# Design review: a minibinder against flagellar FliJ

Target, flagellar FliJ protein from Saliterribacillus persicus: MMAKEMVYEKILSFRETEKNEAQMHYQTSMEKFEAVALKLVDLLQKKEKYEEQYYRYLERNTDVSTINMYYNYLRKIEEDISQVQRKVNKARDDMNKKQDHLTTQHVEVKKIEKIIDRKRLQLLEHEEFEERKMMDDISTRQFLGNKGRG

Starting binder, 73 residues: DRLRRLLRRYRELKEEFGNSSPAAPVYLEILEQRIKIIEMAMRSGDDDDREFIRELLERLEEKIDEVEKILAQ

Predicted structure:
Amino acid sequence: MMAKEMVYEKILSFRETEKNEAQMHYQTSMEKFEAVALKLVDLLQKKEKYEEQYYRYLERNTDVSTINMYYNYLRKIEEDISQVQRKVNKARDDMNKKQDHLTTQHVEVKKIEKIIDRKRLQLLEHEEFEERKMMDDISTRQFLGNKGRG
Amino acid sequence: DRLRRLLRRYRELKEEFGNSSPAAPVYLEILEQRIKIIEMAMRSGDDDDREFIRELLERLEEKIDEVEKILAQ
């Protein structure tokens, strides 16, 4: 037969499992965000390098064909940046949703812990009251018992 | 107090390198998101989260070190 306290401990264990799963999902979503964010960094750095080279070729009076090739390549890099930026935005939104879910799970665990703590404190106070009552009874009996020993 | 030290390093990176390149804000956002997780976990005050928070702080410090090297190039 299970005690009431064991029911709350089971609920806590279940809620902690849900919290741990939410933590893992959030960490995974952050890693995904970071991966696409780093891809965006790579493209931005690549764009800077090609812009520097493009301006160097303009200064050197390089032929129009070469300049057009650099311009077209820069346009492709900008298209890739736009595409990856959308992926970054989607990953950020997913990460924010996982963060909200984790916040909810933390709150639920905290609620159960407070209930358990209150029940434990109530039980301890009851046990102290009963112990004090028992000690008073024992002291009365011991006094009378010693008197009877002849 | 480890978080305070790491937040100071983050703010210094933001002030010094925040406008140094188009890539810098993206790196700083990565750090910002890691900081938000830690602040959120510490705000809940859950004893079971102490090791989780410790791991997050270690990862944040590692990422700050990495970003600092990249931005200081």

The site lay on the target's helices, and binder helix 2 covered most of it. Binder A23, V26, Y27 and I30 met a hydrophobic patch formed by target A37, L38, L40 and V41. In the middle, binder E29 and Q33 lay against target F33, with salt bridges to target R92 and E34 nearby. Farther along, binder I37 met target Y26 and binder M40 reached target L102, while the following loop and helix 3 faced target E16, K19 and E113.

All structures and effects on binding described here were computed, not measured.

## The charged edge and the middle of helix 2

The first variant changed S to V at position 21 and D to G at position 48, leaving the predicted hold on the target about as it was. Binder residue 21 only grazed target E48 in either form. Binder D48 had sat near the like charges of target E16 and E113, whereas glycine made no steady contact. Removing that apparent repulsion brought no net benefit in this pairing, and the starting design remained the template.

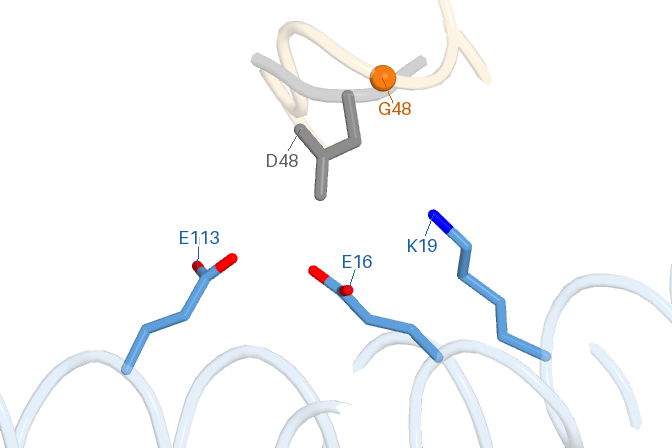
D to G at binder position 48 beside target E16, K19 and E113, with the old side chain gray, the new residue orange and target residues blue. Only one of the repeated predictions is pictured each time, with dashes for its possible hydrogen bonds; the text counts only contacts that most of the models share.

The variant with R to I at position 34 was predicted to keep roughly the template's affinity. Arginine had rested on target M30 and formed a salt bridge with target E34; isoleucine merely brushed M30. New contacts, from binder I37 to target L102 and binder D48 to target K19, may have offset the loss. The change was not kept.

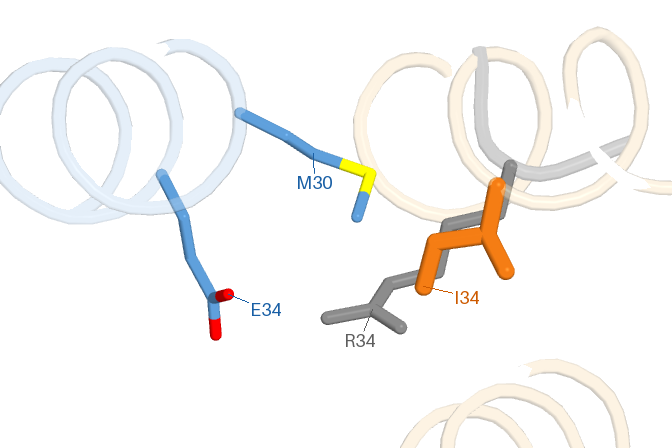
R to I at binder position 34, with target M30 and E34.

With E to W at position 29 and D to N at position 48, modelled binding was far worse. Tryptophan lay against target F33, V88 and R92 but gave up glutamate's salt bridge to R92, and binder K63 lost its bridge to target E34. Binder N48 traded repulsion for a hydrogen bond to target E16. The lost charge pairs seemed the likelier cause, though neither change was tested alone.

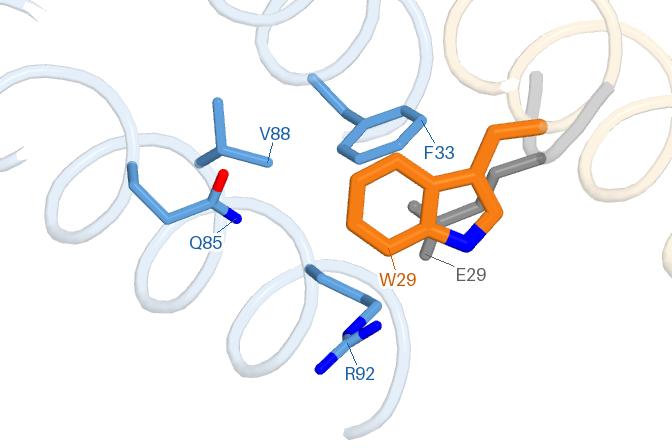
E to W at binder position 29, with target F33, Q85, V88 and R92.

## Along helix 2, between target L102 and V41

Changing K to R at position 36 and M to Y at position 40 had a favorable predicted effect on binding. Binder residue 36 stayed peripheral, grazing target Y26 instead of Q99. Methionine had touched target Q99, L102 and T103; tyrosine kept the latter two and hydrogen-bonded to the backbone of L102. A ring with a polar tip plausibly suited this partly polar surface, but the credit belonged to the pair. Both changes entered the template.

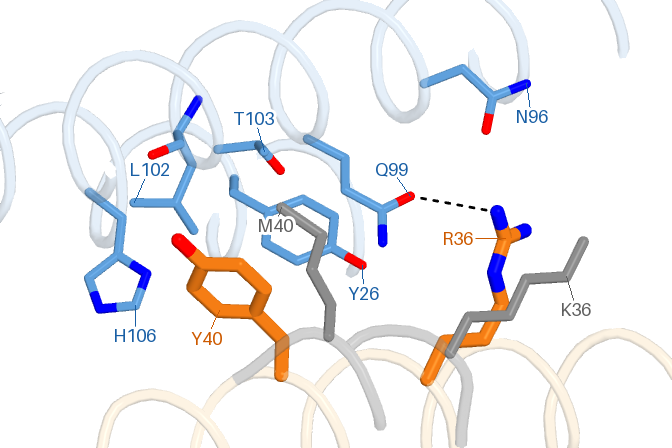
M to Y at binder position 40 and K to R at position 36, with target Y26, N96, Q99, L102, T103 and H106.

Changing E to D at position 29 left the predicted hold far looser than the template's. Aspartate preserved the salt bridge to target R92 but, being one methylene shorter, no longer lay against target F33. Binder I30 also lost target L38, and binder Y40 lost target L102, despite new packing by binder P22 and A23. Charge alone was apparently insufficient here.

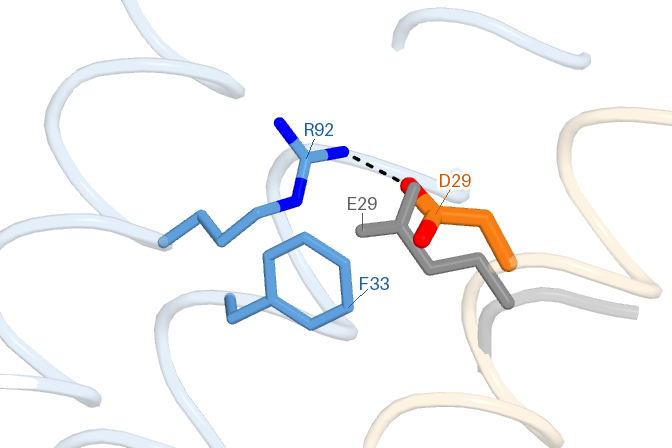
E to D at binder position 29, with target F33 and R92.

The variant with I to L at position 37 and K to L at position 63 was expected to bind about as well as the template. Binder L37 retained target Y26 and M30 while losing Q27, and binder L63 gave up the salt bridge to target E34. That bridge therefore looked dispensable, at least with binder R34 present. Neither change was carried forward.

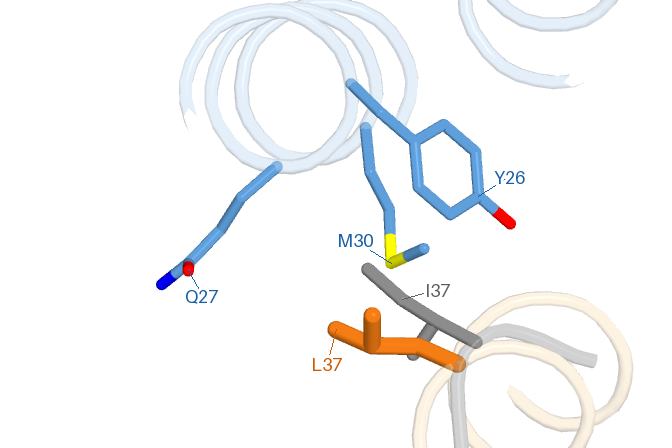
I to L at binder position 37, with target Y26, Q27 and M30.

With Y to F at position 27 and Q to L at position 33, computed binding was much worse. Binder Y27 had contacted target V41, and binder Q33 had contacted target F33 and M95. The binder now adopted a different pose in which neither replacement steadily touched the target. Both changes removed polar groups, but their contributions could not be separated.

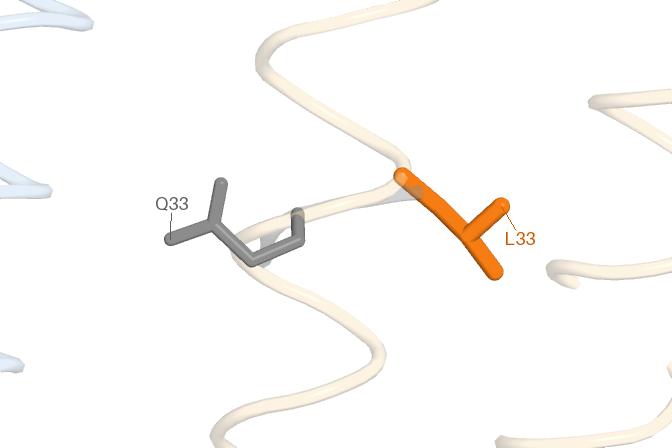
Q to L at binder position 33, with the old binder laid onto the new pose and no target residue close enough to draw.

The predicted effect of Q to R at position 33 was strongly unfavorable. Arginine kept target M95 and hydrogen-bonded to target N96, but it left target F33 and brought a positive charge near target R92. Repulsion and lost packing probably outweighed the new bond. Binder V26 also lost contact with target L40.

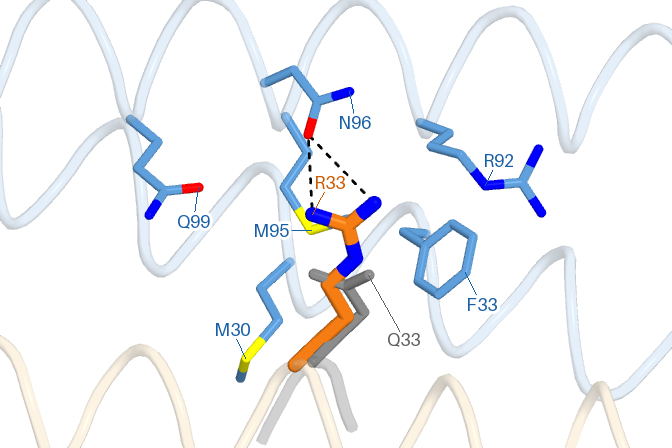
Q to R at binder position 33, with target M30, F33, R92, M95, N96 and Q99.

Changing E to R at position 29 and R to V at position 43 greatly loosened the modelled hold. No reliable pose emerged, so the new contacts were unknown. Binder R43 had only skimmed target H106, whereas binder E29 had paired with target R92, making the charge reversal the stronger suspect.

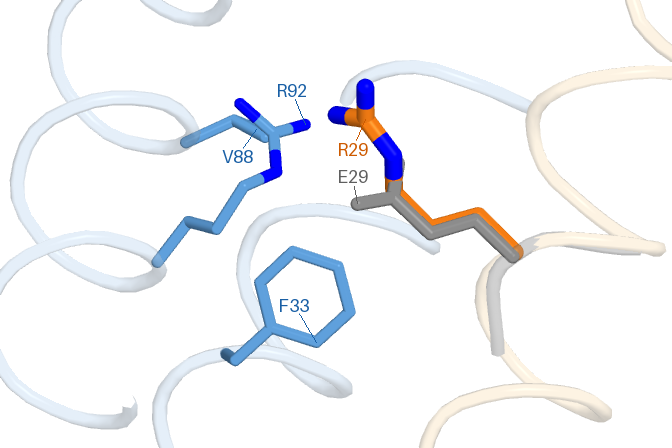
E to R at binder position 29, with the variant laid onto the earlier pose beside target F33, V88 and R92.

## The end of helix 2 near target H106

The variant with S to I at position 44 was predicted to lose affinity. Serine had lightly touched target H106 and K110, while the bulkier isoleucine settled against H106. That added packing did not explain the loss.

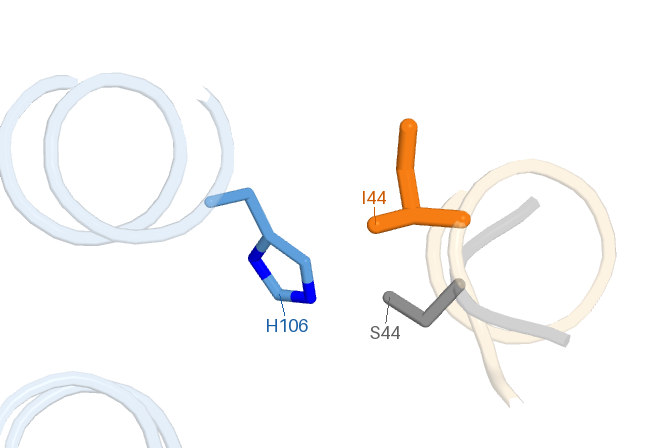
S to I at binder position 44, with target H106.

With Q to L at position 33 and Y to H at position 40, predicted binding was far worse. Leucine kept glutamine's contacts with target F33 and M95. Histidine still lay against target L102 and T103, hydrogen-bonding to T103 instead of the L102 backbone. These modest differences did not account for so large a drop. Both variants containing binder L33 had fared badly, but each carried a second change.

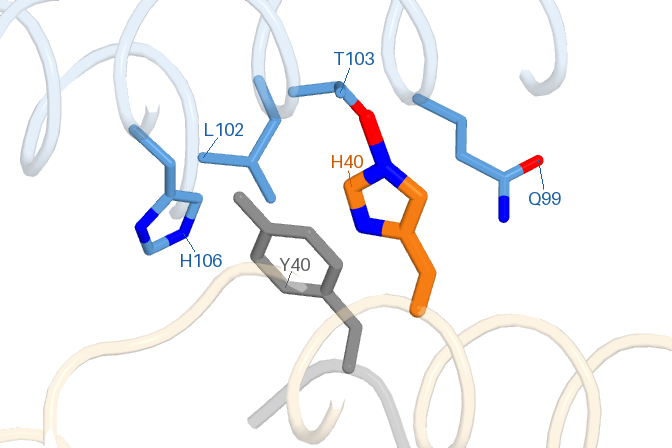
Y to H at binder position 40, with target Q99, L102, T103 and H106.

## The hydrophobic patch and helix 3

Changing I to R at position 30 had a strongly unfavorable computed effect on binding. Isoleucine had fitted against target E34, A37 and L38, and the arginine variant could not be placed with confidence. A long, charged side chain was probably hard to accommodate on this largely nonpolar surface, even with target E34 nearby.

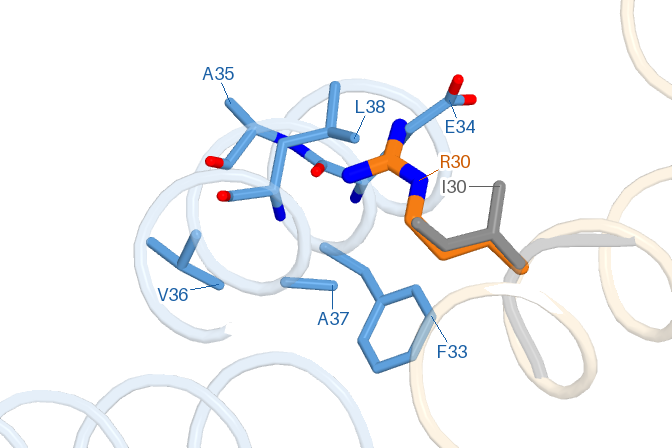
I to R at binder position 30, with the variant laid onto the earlier pose beside target F33, E34, A35, V36, A37 and L38.

Changing R to K at position 59 tightened the predicted hold. Neither side chain at this helix 3 position made steady contact with the target. Elsewhere, binder Y40 gained target Y26 and lost target T103, so the effect may have been indirect, but the contacts gave no clear explanation. K59 joined R36 and Y40 in the template.

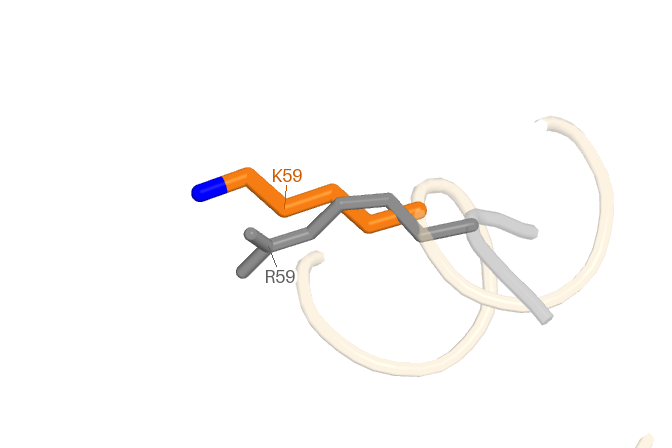
R to K at binder position 59, with no target residue close enough to draw.

## The face of helix 2 and the preceding loop

The variant with Q to A at position 33 and Y to M at position 40 was predicted to roughly match the template's affinity. Alanine still reached target F33 and M95, suggesting that glutamine's amide was not essential. Methionine kept target Y26 and L102, exchanged Q99 for T103, and made a backbone hydrogen bond with target H106. Tyrosine was thus replaceable in this combination, though the template stayed unchanged.

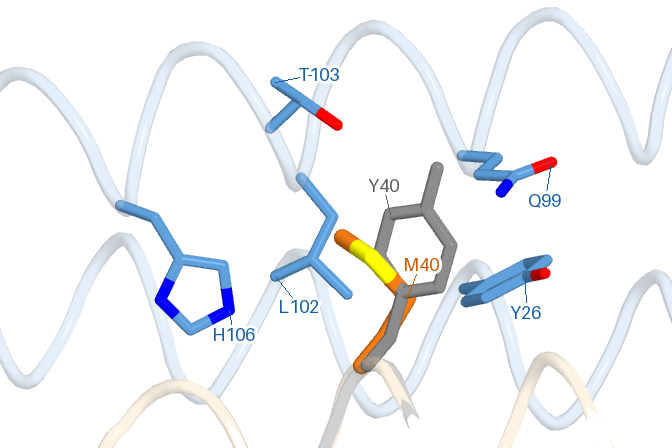
Y to M at binder position 40, with target Y26, Q99, L102, T103 and H106.

With S to I at position 44, now on the template containing K59, modelled binding was worse. Serine had grazed target K19 and H106; isoleucine rested on H106 and made a backbone hydrogen bond with target K110. Binder R36 gained hydrogen bonds to target N96 and Q99, but binder I37 lost target Q27 and binder Y40 lost target Y26 and Q99. The extra bulk may have disturbed neighboring packing, although the earlier I44 variant had declined without such losses.

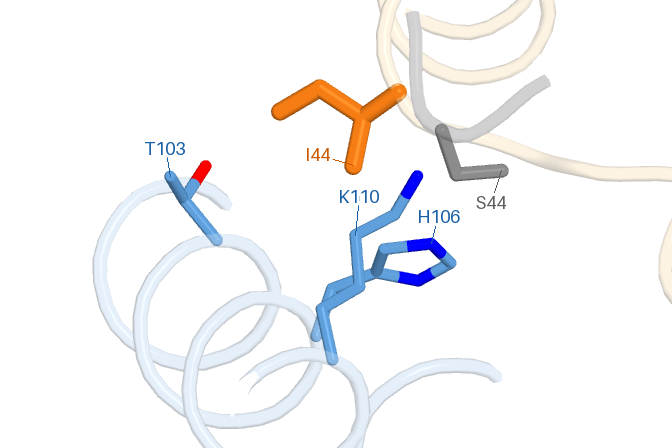
S to I at binder position 44, with the old binder laid onto the new pose beside target T103, H106 and K110.

The predicted effect of S to P at position 21 was strongly unfavorable. Serine had only brushed target E48, and proline made no steady contact. So small a loss hardly explained the result; proline may instead have constrained the loop leading into helix 2.

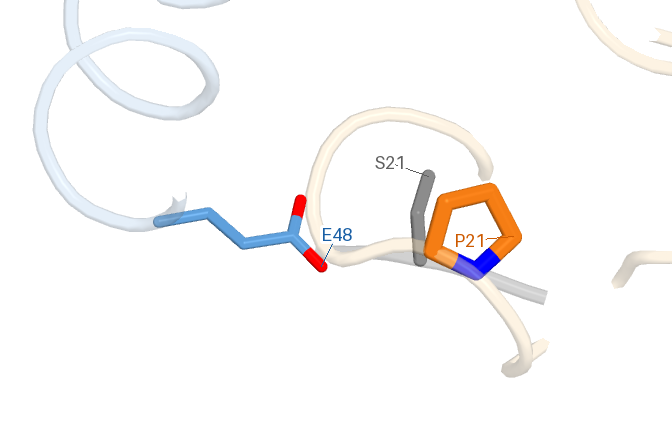
S to P at binder position 21, with target E48.

## The whole interface

The best design combined K to R at position 36, M to Y at position 40 and R to K at position 59. Its predicted binding was far better than the starting design's, and its interface was modelled with confidence.

Final sequence: DRLRRLLRRYRELKEEFGNSSPAAPVYLEILEQRIRIIEYAMRSGDDDDREFIRELLEKLEEKIDEVEKILAQ

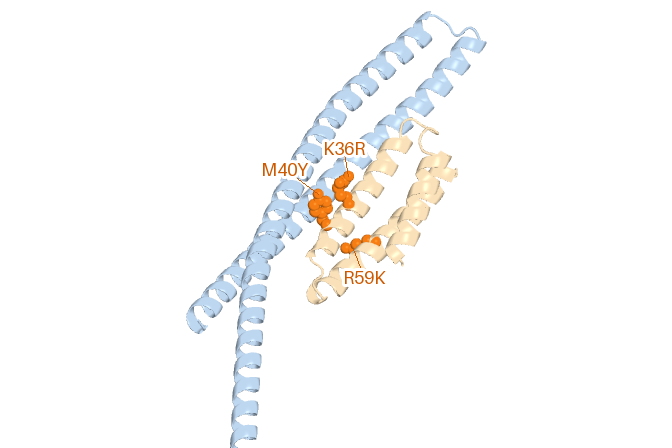
The whole final complex, with the target pale blue, the binder pale orange and side chains that differ from the start as orange spheres.

The predictions favored an interface carried by binder helix 2. Binder V26, Y27 and I30 supplied hydrophobic packing from target A37 to V41, though V26 was never varied and Y27 never alone. At position 29 they favored glutamate, which both paired with target R92 and reached target F33. Position 33 accepted glutamine, or alanine alongside M40. An aliphatic residue at position 37 and tyrosine or methionine at position 40 covered target Y26, M30 and L102. Serine was preferred over isoleucine at position 44, and lysine over arginine at position 59, both for unclear reasons.

Either salt bridge to target E34 could be given up with little predicted cost, and removing the acid at binder position 48 brought no evident gain. The predictions argued against arginine at binder positions 30 and 33, aspartate at 29 and proline at 21. On the weaker evidence of paired changes, they also disfavored tryptophan or arginine at 29 and leucine at 33.